A minibinder at the exposed strand of TsaE

The binder covered an exposed β-strand of the target, the loops around it and one face of a neighboring helix. This surface, a mixture of backbone hydrogen-bonding groups, hydrophobic side chains and charges, belonged to the tRNA threonylcarbamoyladenosine biosynthesis protein TsaE from Flavobacteriales. All structures and binding outcomes were computational predictions, and none was measured.

Target sequence: MSYKVVYSLNKIDEISQLIIDKIKTVKTIMLRGELGSGKTTLVKSVLKRMGVNDSVTSPTFSILNEYDFAENIIYHFDLYRVKNIEELNVIGFEDYIYSQNTCFIEWPEIVLNKINLKYLDIEIRYLDEDKREIIIKEID

Starting minibinder, 76 residues: MSDEEFLRELGRILDQVPSGGRVRVYAVDLARPSEDIIEELTRAGLRIRARRAGDRTIWRLEFEDPERVRRFLRSR

Folding the sequences together gives this model.
């Protein structure tokens, strides 16, 4: 199944709600797109709608942020700085992915062929300053 | 020693985590803090551990309450 739409960044709430509805059945969300495409902005919007306030500006050092709030554990990976799979093994990446907790993964390319589970693939393409194209696919 | 750079980097990490509640972060490419700074941060509720991964250090940062650490950074 796939879903494709052009959206304005000021209308990100509608896309965020779609993702929240999908999270109920698909726990791993992979976000692909070039730098500046809006991946982190979308994650922030989704997290805010889930009740995670005051989250996230420009994360340049983090590989993984783990949040305990209310009744949920949420994992947010940014793999941009990861050099190789061994670094992910050091932090126990597979334990998080197979935990059945919600995982957002930005820059997932290094792990896409290493994962044997269902996930939501989100590609964000830059169109212009205030518009993006988003493609959402469920991958089994 | 580049304590000032580490504290600046820590502030940027704190900008990406929610307020309240316990938070754990794994980070790379941080400046190495002095033992004195680590001790001060421990008293402010931040537990810092380092793990070697090849030629890099992966830092595990466990915040009991990120706001306590934010207050520490503001008071310096």
């Amino acid at each position: 199944m796939s879903y494709k739409v052009v959206y304005s960044l000021n209308k990100i709430d509608e896309i965020s709600q779609l993702i929240i509805d999908k999270i109920k059945t698909v726990k791993t969300i992979m976000l692909r797109g070039e730098l500046g495409s809006g991946k982190t902005t979308l994650v922030k919007s989704v997290l805010k709608r889930m009740g995670v306030n005051d989250s996230v500006t420009s994360p340049t050092f983090s590989i993984l942020n783990e949040y305990d709030f209310a009744e949920n554990i949420i994992y947010h990976f940014d793999l941009y700085r990861v050099k190789n799979i061994e670094e992910l093994n050091v932090i126990g990446f597979e334990d998080y992915i197979y935990s059945q907790n919600t995982c957002f993964i930005e820059w997932p390319e290094i792990v896409l062929n290493k994962i044997n589970l269902k996930y939501l693939d989100i590609e964000i393409r830059y169109l212009d300053e205030d518009k993006r194209e988003i493609i959402i696919k469920e991958i089994d | 020693m580049s304590d000032e750079e580490f504290l600046r980097e820590l502030g940027r990490i704190l900008d990406q985590v929610p307020s309240g509640g316990r938070v754990r972060v794994y980070a790379v490419d941080l400046a190495r803090p002095s033992e004195d700074i680590i001790e001060e941060l421990t008293r402010a509720g931040l537990r810092i551990r380092a793990r070697r991964a090849g030629d890099r250090t992966i830092w595990r940062l466990e915040f009991e309450d990120p706001e306590r650490v934010r207050r520490f950074l503001r008071s310096r």

The binder's first strand paired with the target strand, with backbone hydrogen bonds running from binder Arg24, Tyr26 and Val28 to target Glu66, Leu64, Ile63 and Phe61. Its first helix rested on target Phe61, while its second and third strands covered Glu87, Val90 and Ile91 of the target helix. Each round of swaps was made on, and compared with, the best design so far, called the reference.

The first round, R12S with R24Y, was predicted to be deleterious. Binder Arg12, in the first helix, had lain against target Phe61, and binder Arg24 had formed a salt bridge with target Glu66, which tyrosine cannot do. The variant could not be placed reliably, so its contacts were unknown.

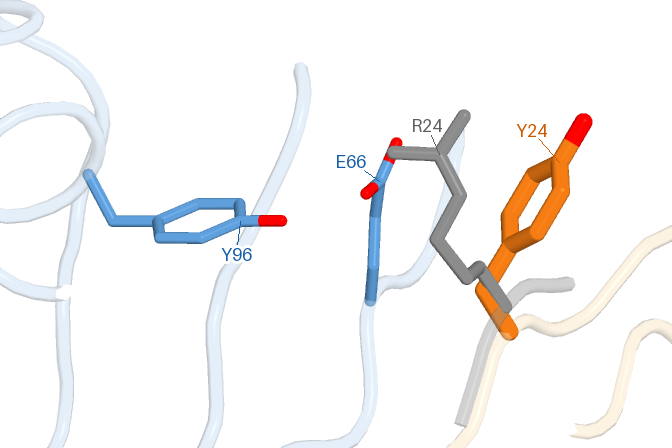
R24Y is shown near target Glu66 and Tyr96, with the old side chain in gray, the new one in orange and target residues in blue. Each close-up shows one of several predicted models, with close polar atoms joined by dashes; the text counts only contacts that most of the models share.

V23T was inferior by the score. Val23, on the binder's first strand, had only grazed target Glu66 and Tyr67. No dependable model emerged, but since threonine is about the size of valine, its polarity may have been the difficulty.

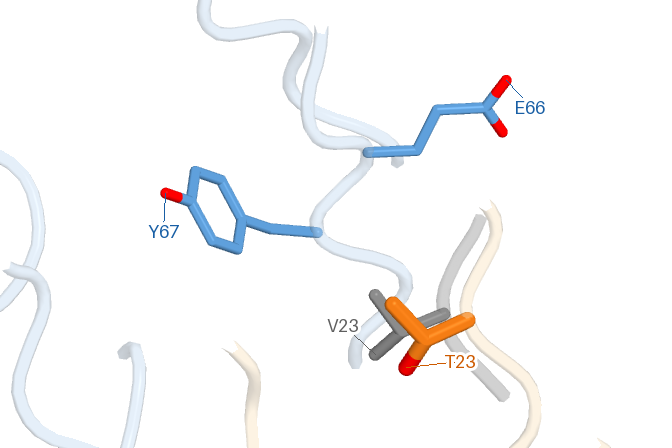
V23T is shown beside target Glu66 and Tyr67.

G20Y with V23I was computed to be favorable and became the reference. Binder Ile23 settled against target Tyr67, and Tyr20, replacing a loop glycine with no steady contact, brushed target Asp54. Binder Gln16 lost its hydrogen bond to target Ser62. Fuller hydrophobic contact at position 23 was a plausible cause, although neither swap was tested alone.

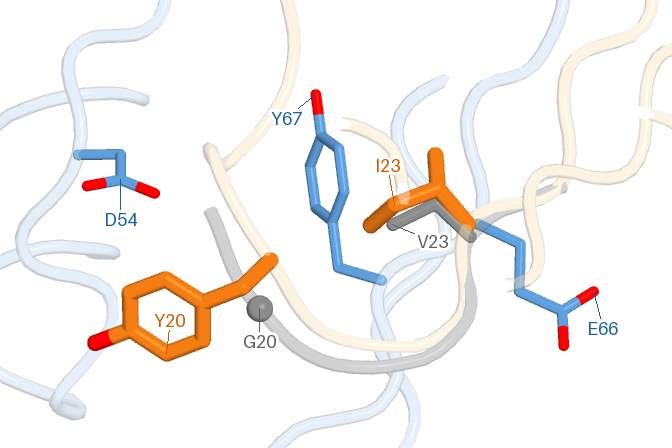
G20Y and V23I are shown with target Asp54, Glu66 and Tyr67.

Q16S with R56V was predicted to be strongly deleterious. Gln16, in the binder's first helix, had hydrogen-bonded to the target loop at Ser58 and Thr60. Arg56, on its third strand, had made a salt bridge with target Glu87 and a hydrogen bond to the backbone of target Arg81. Valine can form neither, and the complex could not be modelled with confidence.

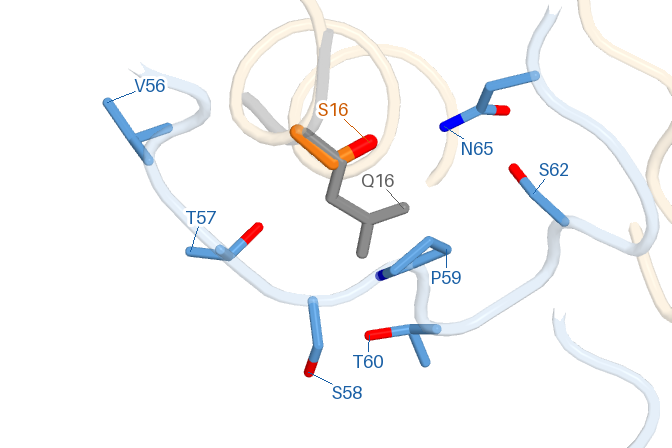
Q16S is shown along the target loop around Ser58, Pro59 and Thr60.

Q16N with R56I was far inferior by the score, again without a trustworthy structure. Asparagine kept the amide on a shorter arm, while isoleucine offered nothing polar to target Glu87 or Arg81. Either loss could have mattered.

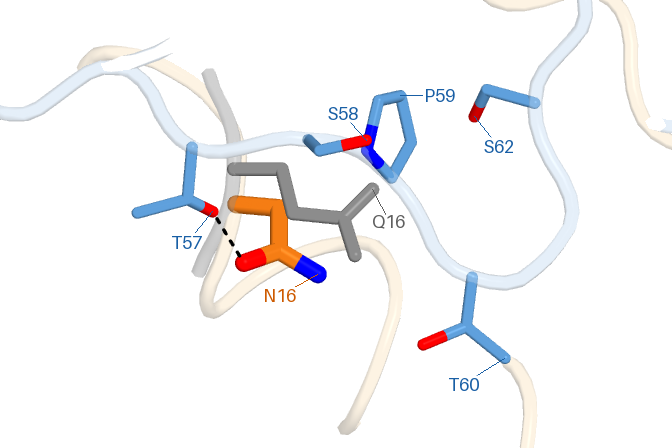
Q16N is shown near target Ser58, Pro59, Thr60 and Ser62.

The pairing of R12M and R22P was computed to be unfavorable. Binder Met12 kept the contact with target Phe61 and added Thr60. On the binder's first strand, Pro22 pressed on target Asp68, which arginine had scarcely reached. These contacts did not explain the decline, although proline, lacking a backbone NH, often suits a pairing strand poorly.

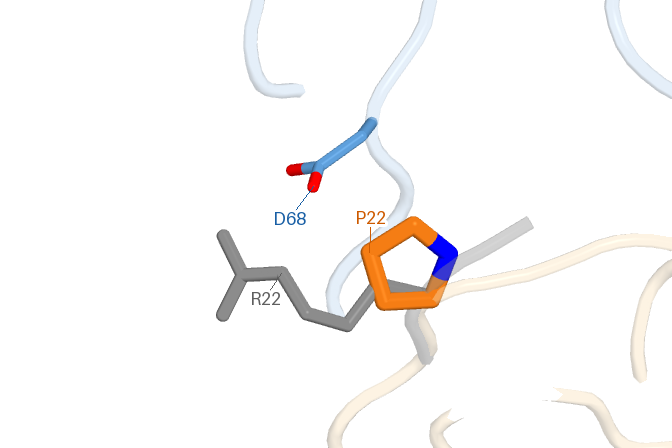
R22P is shown next to target Asp68.

R12E with R24T was superior by the score, and both swaps were carried forward. Binder Glu12 still lay on target Phe61. Binder Thr24 gave up the salt bridge to target Glu66 but kept the backbone bond and packing there, so that bridge was dispensable in this setting. Threonine's preference for strands may have helped, though its share could not be separated.

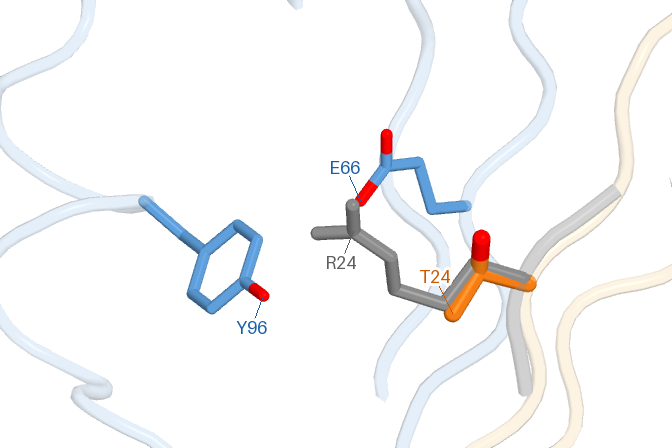
R24T is shown with target Glu66 and Tyr96.

R51L, on the binder's second strand, was predicted to be beneficial and entered the reference. Both side chains met target Val90, but leucine probably matched that nonpolar spot better than a long, charged arginine. Binder Arg56 also gained packing against target Glu87.

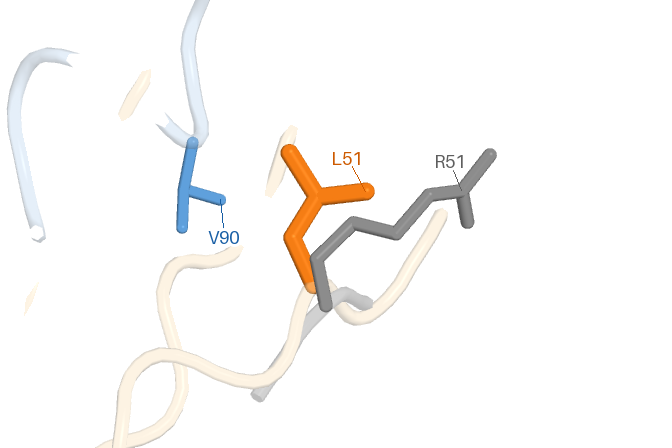
R51L is shown beside target Val90.

Q16R with R56K was inferior by the score. Binder Arg16 touched target Thr57 and Pro59 without glutamine's hydrogen bonds. Binder Lys56 lost the bonds to target Arg81 and Glu87, yet stayed near the like charge of target Lys83. Positive charge alone thus did not reproduce arginine's contacts.

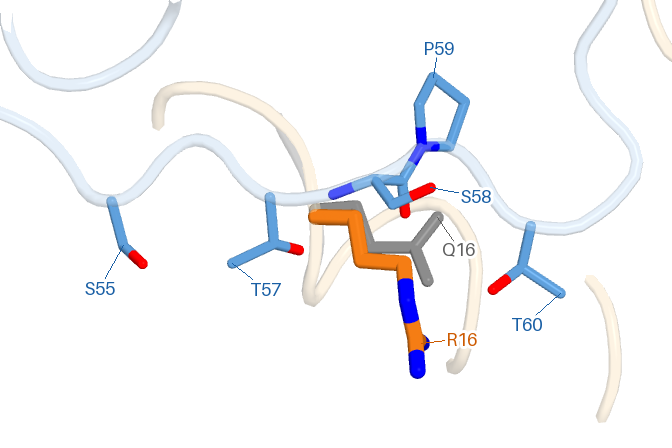
Q16R is shown near target Thr57, Ser58, Pro59 and Thr60.

The single swap P18H was computed to be highly unfavorable. Pro18, in the loop before the binder's first strand, had nestled among target Val56, Tyr67 and Phe69, whereas histidine only skimmed target Asp54. Binder Tyr20 also lost its contacts with target Asn53 and Phe69, and binder Arg22 its backbone bond to target Asp68. The rigid proline ring probably both filled this patch and shaped the loop.

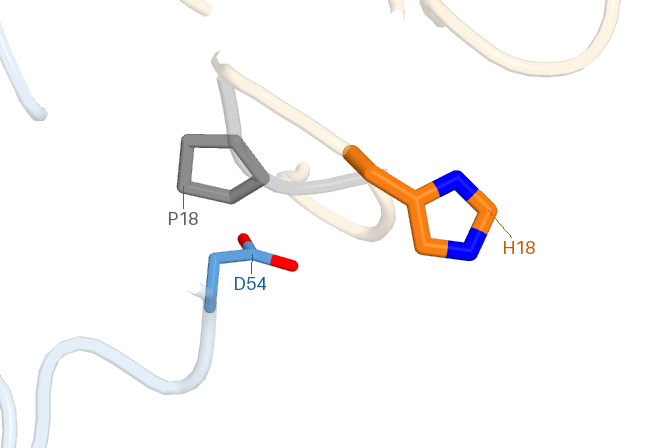
P18H is shown near target Asp54, with the old binder laid onto the new pose.

A53D with R56L was far inferior by the score. Ala53, on the binder's second strand, had fitted against target Glu87 and Val90; aspartate kept only the latter and brought a negative charge near target Glu86. Binder Leu56 touched target Glu87 without arginine's polar bonds, and binder Tyr20 lost its bond to target Asn53. Repulsion and lost bonds may both have contributed.

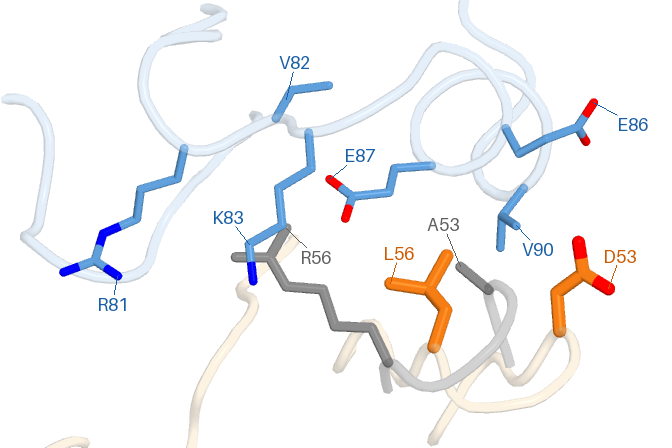
A53D and R56L are shown with target Arg81, Lys83, Glu86, Glu87 and Val90.

Together, E9I and Q16Y were predicted to be strongly deleterious. In the binder's first helix, Ile9 met target Phe61 as glutamate had, while Tyr16 traded the hydrogen bonds to target Ser58 and Thr60 for contact with Thr57. Elsewhere, packing was gained on target Ile63 and Phe61 but lost on Phe69 and Glu87, suggesting that the binder had shifted.

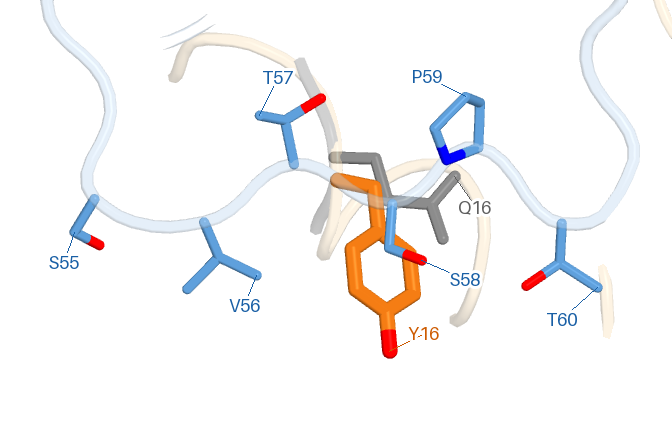
Q16Y is shown along the target loop from Ser55 to Thr60.

R56M alone was computed to be highly unfavorable. Methionine lay against target Glu87 but made neither the salt bridge nor the bond to target Arg81. Binder Pro18 and Tyr20 also left target Phe69, although binder Ile58 gained target Ile63. This round isolated position 56 and implied that a long nonpolar chain could not replace the guanidinium group.

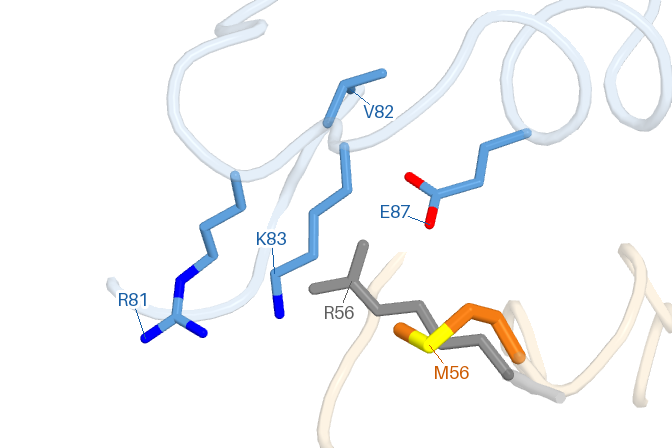
R56M is shown with target Arg81, Val82, Lys83 and Glu87.

By the score, E12D with R56F was far inferior. The binder's shorter Asp12 hardly reached target Phe61, and its Phe56 retained only packing on target Glu87, like leucine and methionine before it.

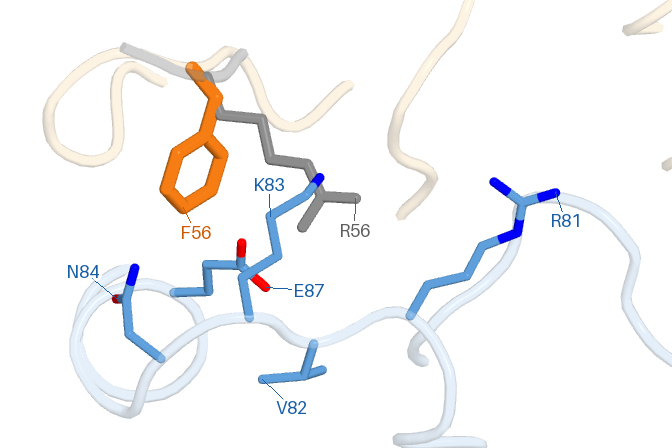
R56F is shown near target Arg81, Lys83, Asn84 and Glu87.

E9Q with R56E was predicted to be deleterious. Binder Gln9 stayed on target Phe61. Binder Glu56 and Asp29 each formed a salt bridge with target Lys83, but Glu56 faced the like charge of target Glu87 and lacked the bond to target Arg81. Binder Tyr20 also lost its bond to target Asn53. The new bridges may explain why the decline was smaller than with nonpolar replacements.

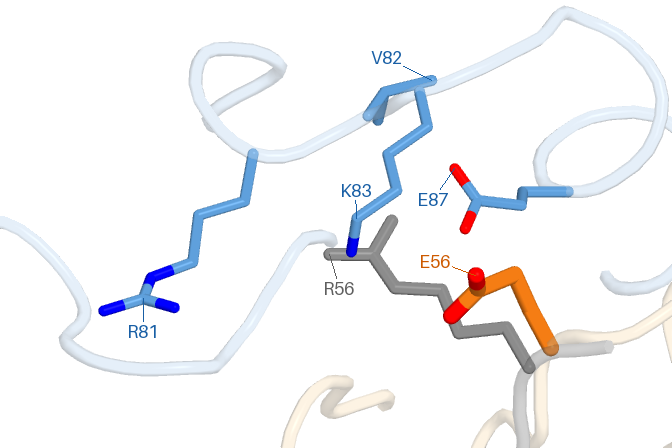
R56E is shown among target Arg81, Val82, Lys83 and Glu87.

Y26T with A27R, both on the binder's first strand, was computed to be favorable and was kept. Binder Thr26 preserved the backbone pairing and the packing on target Leu64 and Ile91, losing a hydrogen bond to target Tyr96. Binder Arg27 lay on target Phe61 as alanine had; binder Asp29 joined it there, while Glu9 and Ile13 withdrew. Binder Val28 left target Arg81, but binder Ile23 gained target Phe69, and binder Arg60 formed a salt bridge with target Glu66, perhaps using room vacated by the tyrosine. Neither swap could be credited alone.

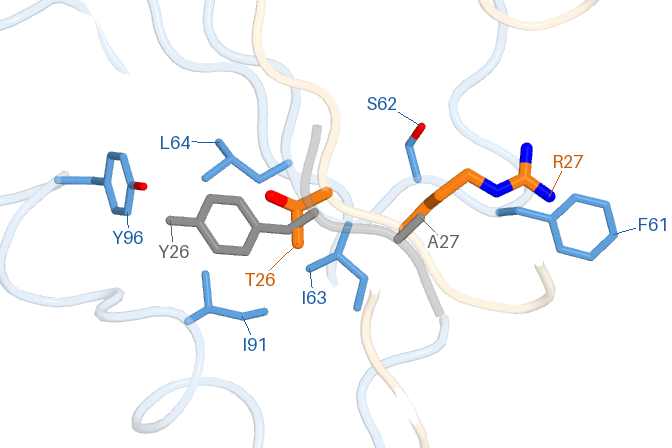
Y26T and A27R are shown with target Phe61, Ile63, Leu64, Ile91 and Tyr96.

This last reference was the best design overall. It carried R12E, G20Y, V23I, R24T, Y26T, A27R and R51L, had a confidently predicted interface, and was far superior to the start by the score.

Final sequence: MSDEEFLRELGEILDQVPSYGRITVTRVDLARPSEDIIEELTRAGLRIRALRAGDRTIWRLEFEDPERVRRFLRSR

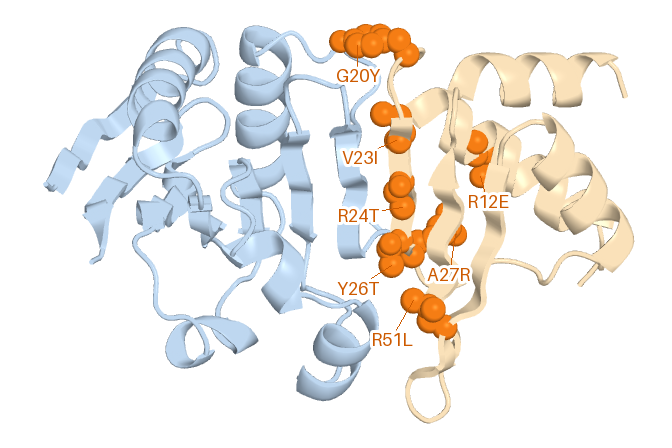
The final complex is shown with the target in pale blue, the binder in pale orange and the side chains that differ from the start as orange spheres.

The predictions favored a binder whose residues 22 to 28 paired by backbone with target Phe61 to Asp68, with threonine accommodated at binder positions 24 and 26, and Arg27 and Asp29 covering target Phe61. At one end, they favored the binder's rigid Pro18, aromatic Tyr20 and hydrophobic Ile23 over target Tyr67 and Phe69. Against the target helix, they favored nonpolar binder residues (Leu51, a small Ala53 and Ile58) beside Arg56, which bonded to both target Glu87 and the Arg81 backbone. The clearest things to avoid were a nonpolar residue at binder position 56, histidine at 18 and threonine at 23. Replacing binder Gln16, or introducing proline at 22 or aspartate at 53, was also disfavored, though only on the evidence of paired swaps.